# An antibody Fv against a Nocardia winged helix DNA-binding protein

The starting design is an antibody Fv modelled against a winged helix DNA-binding protein from Nocardia, possibly a single domain of it.

Starting design: VH: QVQLVESGGGVVQPGGSLRLSCAASGFTLSDYYMHWVRQVPGKGLEWVAIISHSTGIGYYADSVQGRFTISRDNSKKTLFLRMNSLRAEDTAVYYCAKGPGGGRYFDYWGQGTLVTVSS VL: DIQMTQSPSTLSASVGDRVTITCRASQGVYDYLAWYQQKPGKAPKLLIYKASSLQSGVPSRFSGSGSGTEFTLTITSLQPEDFATYYCQQSFQLSTFGQGTKVEIK

Target: MHTNLTESQAAVLAVLEPGGILSIDQLARDAQLTTLRTRSAISALRSRGLVAAGAGTRSSRYQITPRGRGAAHTRARVAR

The predicted pose of the binder on its target:
Amino acid sequence: MHTNLTESQAAVLAVLEPGGILSIDQLARDAQLTTLRTRSAISALRSRGLVAAGAGTRSSRYQITPRGRGAAHTRARVAR
Amino acid sequence: QVQLVESGGGVVQPGGSLRLSCAASGFTLSDYYMHWVRQVPGKGLEWVAIISHSTGIGYYADSVQGRFTISRDNSKKTLFLRMNSLRAEDTAVYYCAKGPGGGRYFDYWGQGTLVTVSS
Amino acid sequence: DIQMTQSPSTLSASVGDRVTITCRASQGVYDYLAWYQQKPGKAPKLLIYKASSLQSGVPSRFSGSGSGTEFTLTITSLQPEDFATYYCQQSFQLSTFGQGTKVEIK
């Protein structure tokens, strides 16, 4: 898995890593990004299979995938 | 050797507040996801909260969302759970728990601290 | 929320028996599943992680299998120290425990 993520993408992914299902507004607040940048990051992460729409919801909520946790895990391992 | 020791439990009236502490040793607190798990005496386990090691943001079970806050003080190597608007159903033994770096299963648990919410 | 349902809630068994406990998730959790043993007055003890990986120090008579929504913990030759309550835990979407399975002596 490549970790070729922008800073915005990495921030959003880190917020989602615990497994929460979060809205764009929650993600923007928690990642300290604008709503526009958050939507852009989510779009990119979804296209790479790192994030998916939350199960059982029809709203714009998102959760991390196993591939996404692998990508986030690689960055955390470096930080150790 | 990893060690987790909870404290701060006690008896509190409904609507009251309490802060639990978990003293952590044998690892760098900010490198790991930390959790609170509770258990009503004679009943099953209920996961309560997680704090992200990378963002410091807490996430909660629906049953405690908006009432409980997980936090940490890395310099004091202490995890906290602040509990507000306590209800009788919050009566439980509260454990702090640690998983390995990338895992979210709990290989280390504290001994637990009892919280009783009673009028 | 992902609900975790264990079956049976209670089972009676004799020393030497093969014991099987199942855990069903209300939606897929991949292999993000762990099993714990708990004895009265004690904190839970991790047995199995990632559905099938045996934790260090846990006897090989314990094994886990499954993925997605259906998981099984097996004890191949029940010992006196294995009478306890067992919990499954999903960790894909935050975390949820099953309600527990009490294994009692017959």

Numbering is sequential along each chain and follows no antibody scheme. Binder residues are labelled heavy or light, and all others belong to the target. Every structure here, like every gain, loss or unchanged result, is computed rather than measured.

The two chains meet over the target's P18–G20 loop, which heavy I50, heavy Y59 and light L94 touch. On one side, heavy Y33 and heavy R104 engage E17. On the other, the light chain lies against the helix bearing P66 and R69. Each round modifies the reference, the best design so far, and is compared with it. Replacements carry forward only when the variant becomes the new reference.

## CDR-L3 and the target's P18–G20 loop

Round 1 combines heavy I57K, light F92E and light L94M. The original residues touch, respectively, D30, the Q63/P66/R69 patch and the P18–G20 loop. The variant ranks worse and cannot be placed reliably. Putting charges at two hydrophobic contacts may be costly, but no single replacement can be blamed.

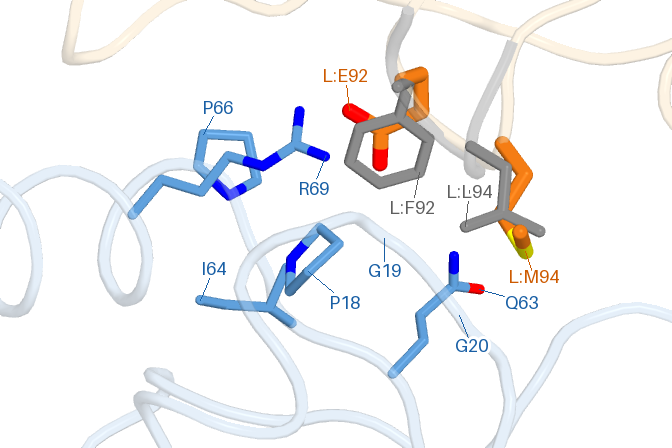
Light F92E and light L94M overlaid on the reference pose near P18–G20, Q63, P66 and R69, with old side chains gray, new ones orange and target residues blue. Each close-up shows one of several predicted models, with close polar atoms joined by dashes; the text goes by what most predictions agree on, which may be fewer bonds.

Round 2 tries light L94I, where leucine lies against P18–G20 and shares a backbone hydrogen bond with G19. Predicted affinity is lower, and the binding geometry is uncertain. Isoleucine branches closer to the backbone, which may fit this loop poorly.

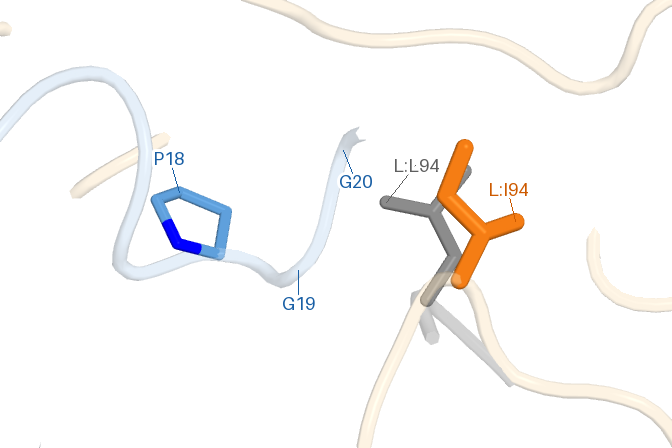
Light L94I beside P18, G19 and G20.

Round 3 changes the same loop-facing leucine with light L94F. This design is predicted to bind far more tightly and becomes the reference. Phenylalanine touches all three loop residues, though without the G19 hydrogen bond. Its flat ring plausibly suits proline and the exposed backbone of glycines.

The heavy chain also adjusts. Heavy Y59 switches its hydrogen bond from the V15 backbone to D30, heavy Y33 reaches P18, and heavy P100 meets R80. Heavy T55 leaves A14, and heavy R104 loses its salt bridge to E17.

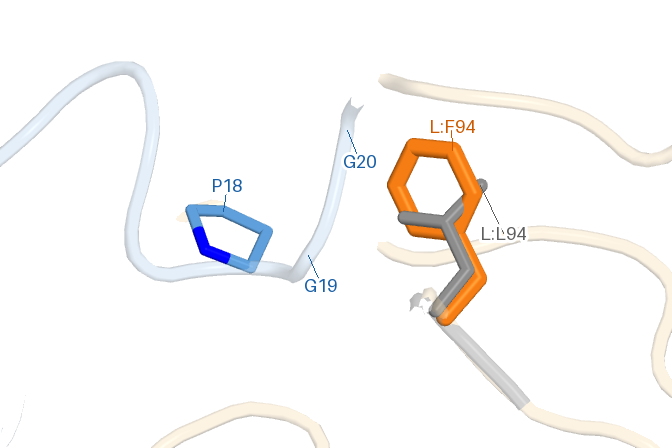
Light L94F beside P18, G19 and G20.

## The flanks of the loop and target R80

Round 4 brings together heavy Y33V, heavy P100Q and light S91Y. The tyrosine hydrogen-bonds to E17 and touches P18, the proline meets R80, and the serine's backbone bonds to R69. The combination is expected to reduce affinity sharply. No dependable pose emerges, so lost aromatic contact and crowding at light 91 are only possibilities.

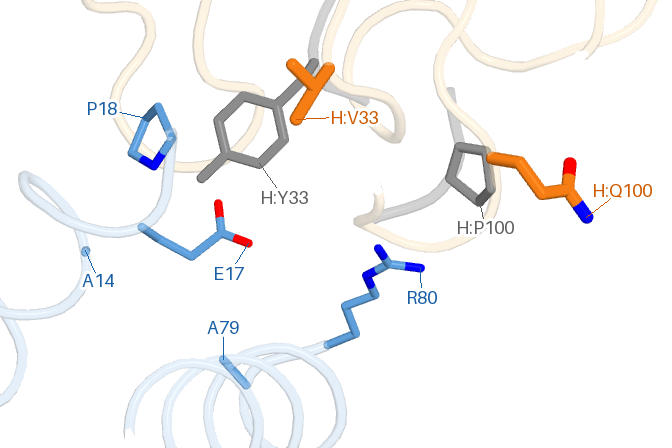
Heavy Y33V and heavy P100Q with E17, P18 and R80.

Round 5 tests heavy G101Y, light Y30N and light Y49F. The glycine grazes H73 and V78, light Y30 rests on P66, and light Y49, a framework residue, contacts R80. The result ranks far worse. Its placement is unresolved, leaving open whether added bulk, a lost ring or a lost hydroxyl matters most.

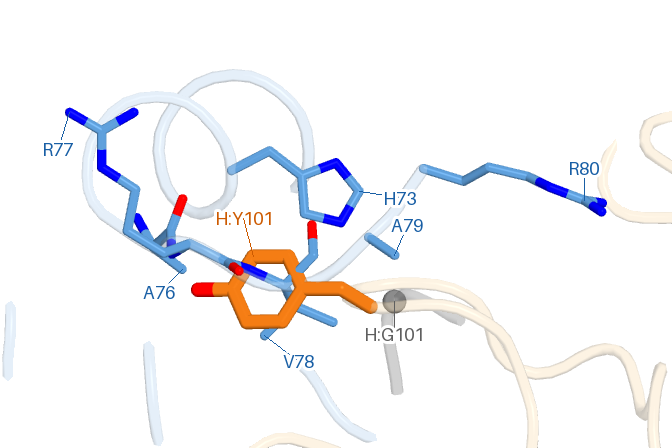
Heavy G101Y overlaid on the reference pose near H73 and A76–R80.

Round 6 pairs heavy Y59L with light Y49N, replacing one tyrosine that spans P18 and D30 and another against R80. Much weaker binding is predicted, with no trustworthy pose. Leucine cannot supply the hydrogen bond to D30, although either replacement could be responsible.

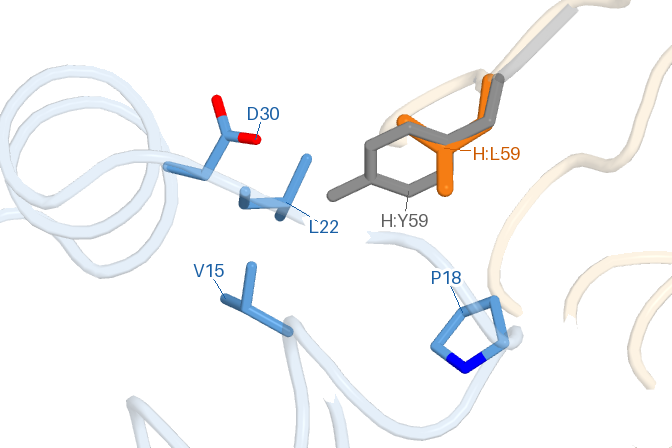
Heavy Y59L overlaid on the reference pose near V15, P18, L22 and D30.

Round 7 makes heavy I50M at a residue that now only brushes P18. It ranks worse. Methionine touches P18 just as lightly, but its neighbours shift: heavy Y59 trades D30 for the V15 backbone, light Q93 leaves I21, and light F94 loses G19 while gaining a backbone bond to P18. The cost may therefore be indirect.

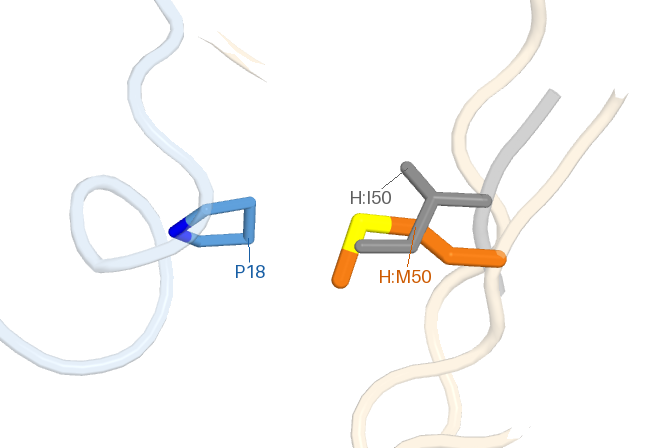
Heavy I50M next to P18.

## Target R69 and the CDR-H2 edge

Round 8 introduces light Y32Q, where the ring lies against both P66 and R69. Predicted affinity is much lower. Glutamine still touches P66 and adds a hydrogen bond to R69, but no longer rests against that arginine. A broad aromatic surface seems more useful here than a new polar bond.

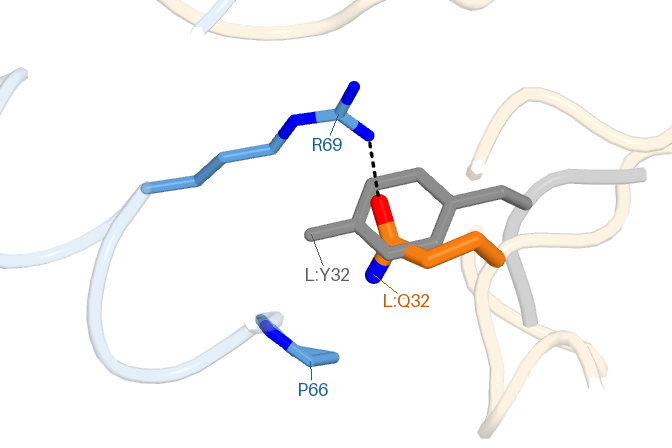
Light Y32Q with P66 and R69.

Round 9 combines heavy Y59P, at the contact with P18 and D30, and light F92L, where the backbone bonds to R69. The pair is predicted to weaken binding greatly and yields no reliable complex. Proline removes the ring and hydroxyl and may distort the backbone, but its effect is not isolated.

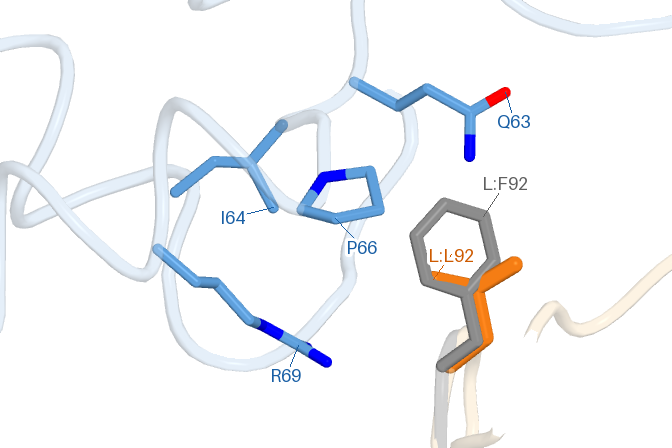
Light F92L overlaid on the reference pose near Q63, I64, P66 and R69.

Round 10 tries light S91Q at the other residue whose backbone bonds to R69. The ranking is about the same, so the reference stands. The bond survives, as one might expect of an interaction that does not use the side chain.

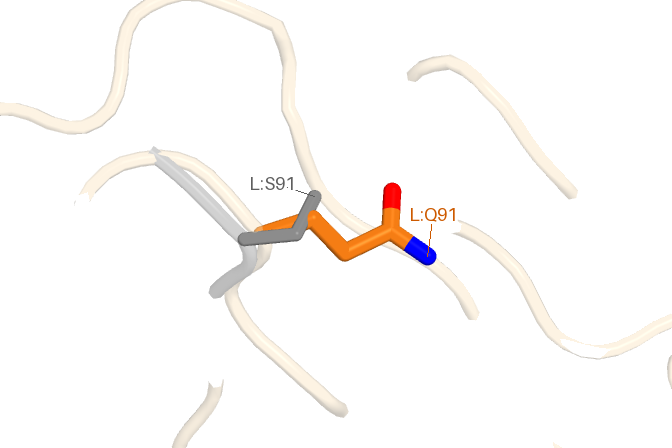
Light S91Q, with no target residue near enough to draw.

Round 11 makes heavy S54T and heavy R104L. The serine skims A14, while the arginine hydrogen-bonds to H73 and presses against R69, another positive residue. The variant ranks far better, and both replacements enter the reference. Threonine still only skims A14, leucine contacts P18, and light F94 gains a backbone bond to P18. Relief of charge repulsion is a likely explanation, though the two replacements are not tested separately.

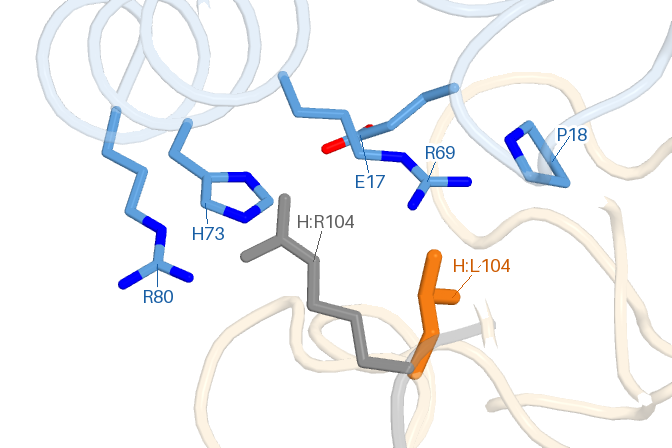
Heavy R104L among E17, P18, R69, H73 and R80.

Round 12 pairs heavy Y59H with light F92L, again changing the tyrosine at P18 and D30 and the phenylalanine whose backbone holds R69. This design is predicted to bind much more weakly. Leucine keeps the backbone bond, whereas histidine loses D30 and only grazes V15 and P18. That points toward heavy 59 without clearing light F92L.

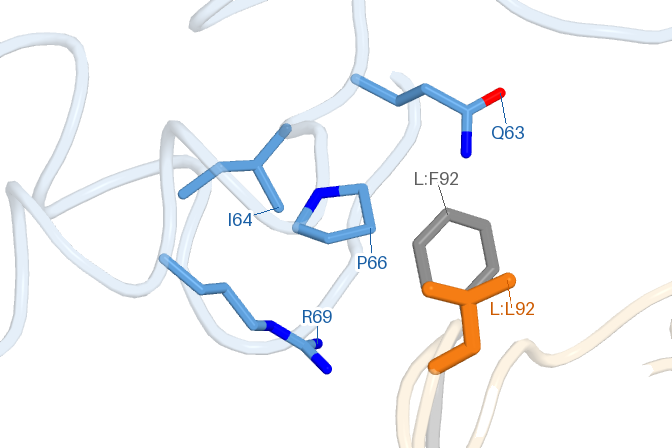
Light F92L with Q63, I64, P66 and R69.

Round 13 tests heavy I57V, light Y32R and light S91G. The old residues contact, in turn, D30, both P66 and R69, and R69 through the backbone. A large reduction in affinity is expected. Valine and glycine preserve their contacts, but arginine gives up the ring's packing and brings positive charge near R69, making it the main suspect.

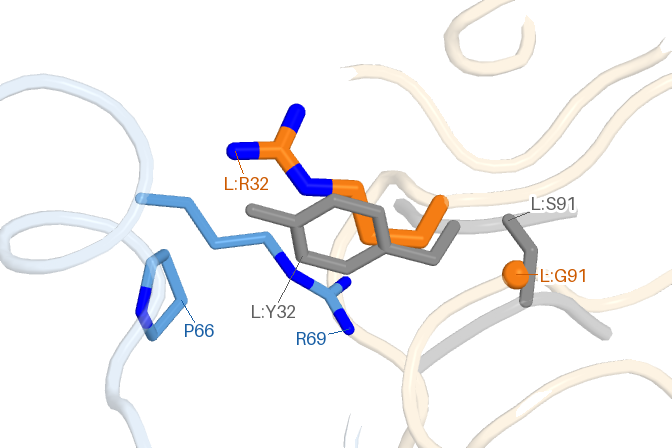
Light Y32R and light S91G with P66 and R69.

## The heavy-chain rim and the light-chain aromatics

Round 14 makes heavy H53D at a position with no consistent target contact. Predicted affinity is essentially unchanged, and the replacement is not kept. Aspartate forms a salt bridge with R80, whose benefit may be offset by the cost of shedding water from both charges.

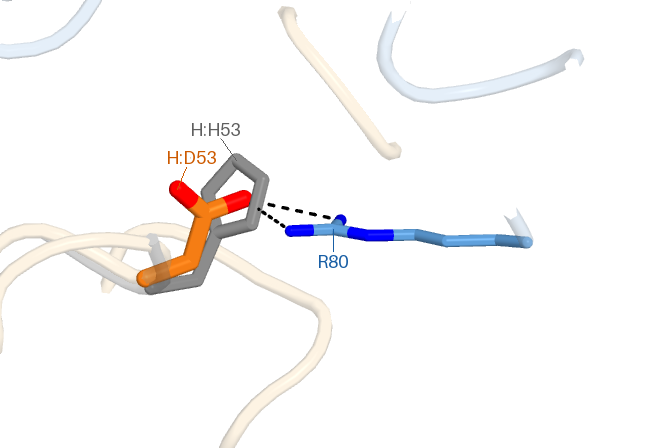
Heavy H53D next to R80.

Round 15 combines light Q93R, at the I21 contact, with light F94L, which restores the original leucine over P18–G20. It ranks far worse. Arginine adds hydrogen bonds to Q63 and the I64 backbone but sits near R69, and leucine loses G20. Round 3 suggests that removing the ring is costly, and repulsion may add to the loss.

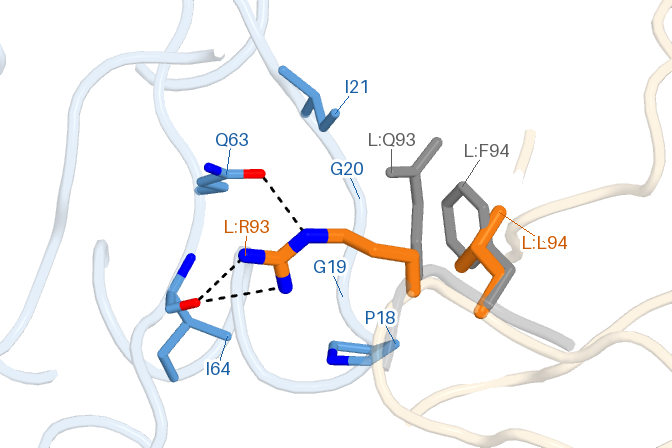
Light Q93R and light F94L with P18–I21, Q63 and I64.

Round 16 introduces heavy Y33F, heavy H53D and heavy G101E. The tyrosine touches E17 and P18 and hydrogen-bonds to E17, while the other two have no consistent partner. The set is predicted to strengthen binding and becomes the reference.

Phenylalanine stays against E17 without the hydrogen bond, aspartate pairs with R80 despite lying near E17, and glutamate rests on H73. Heavy T54 and heavy T55 also settle against A14. Since heavy H53D alone is neutral, the gain probably needs at least one of its companions.

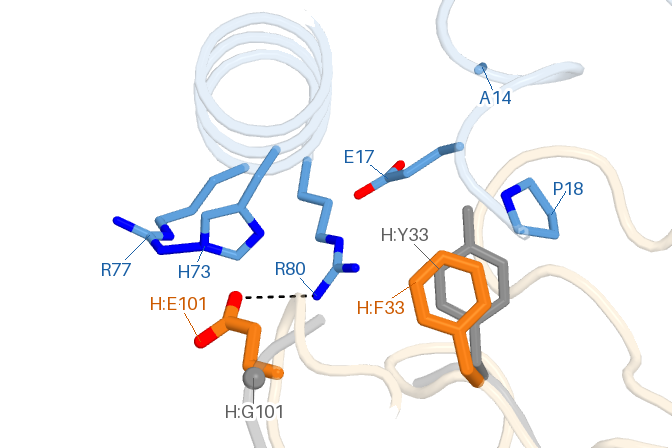
Heavy Y33F and heavy G101E among E17, P18, H73, R77 and R80.

Round 17 tries light Y32E at the ring covering P66 and R69. Predicted affinity is lower, so tyrosine stays. Glutamate forms a salt bridge with R69 but loses the packing against both residues. Even a complementary charge appears unable to stand in for the ring.

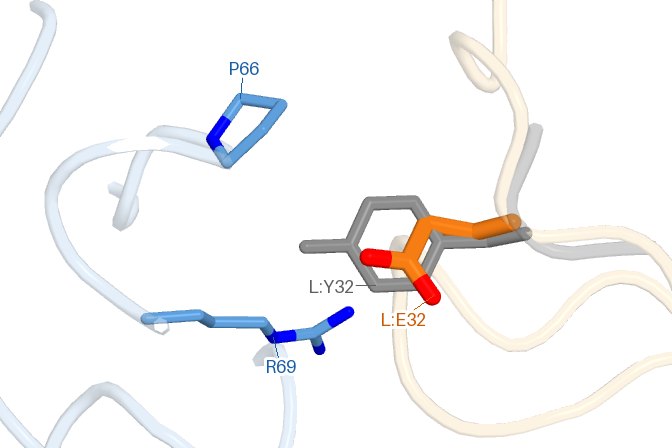
Light Y32E with P66 and R69.

## The whole interface

The best design is that of round 16, which ranks far better than the start and has a confidently modelled interface. It carries light L94F together with heavy Y33F, H53D, S54T, G101E and R104L.

Final design: VH: QVQLVESGGGVVQPGGSLRLSCAASGFTLSDYFMHWVRQVPGKGLEWVAIISDTTGIGYYADSVQGRFTISRDNSKKTLFLRMNSLRAEDTAVYYCAKGPEGGLYFDYWGQGTLVTVSS VL: DIQMTQSPSTLSASVGDRVTITCRASQGVYDYLAWYQQKPGKAPKLLIYKASSLQSGVPSRFSGSGSGTEFTLTITSLQPEDFATYYCQQSFQFSTFGQGTKVEIK

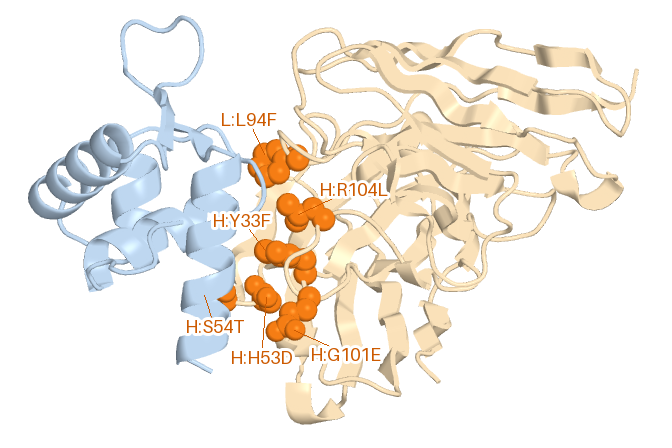
The final complex, with the target pale blue, the binder pale orange and side chains that differ from the start as orange spheres.

The predictions favor aromatic rings over the target's prolines. Single replacements support phenylalanine at light 94 against P18–G20 and tyrosine at light 32 against P66 and R69. Tyrosine at heavy 59, spanning P18 and D30, also looks worth keeping, though it is only changed in combinations. Nearby, heavy 50 does better with isoleucine than methionine.

Around R69, the favored arrangement is backbone hydrogen bonds from light 91 and light 92, with an uncharged leucine at heavy 104, supported jointly with heavy T54. At the rim, acidic residues at heavy 53 and heavy 101 are favored as a set with heavy F33.

The predictions argue against placing positive charge near R69, and against trading a well-seated ring for a hydrogen bond or salt bridge.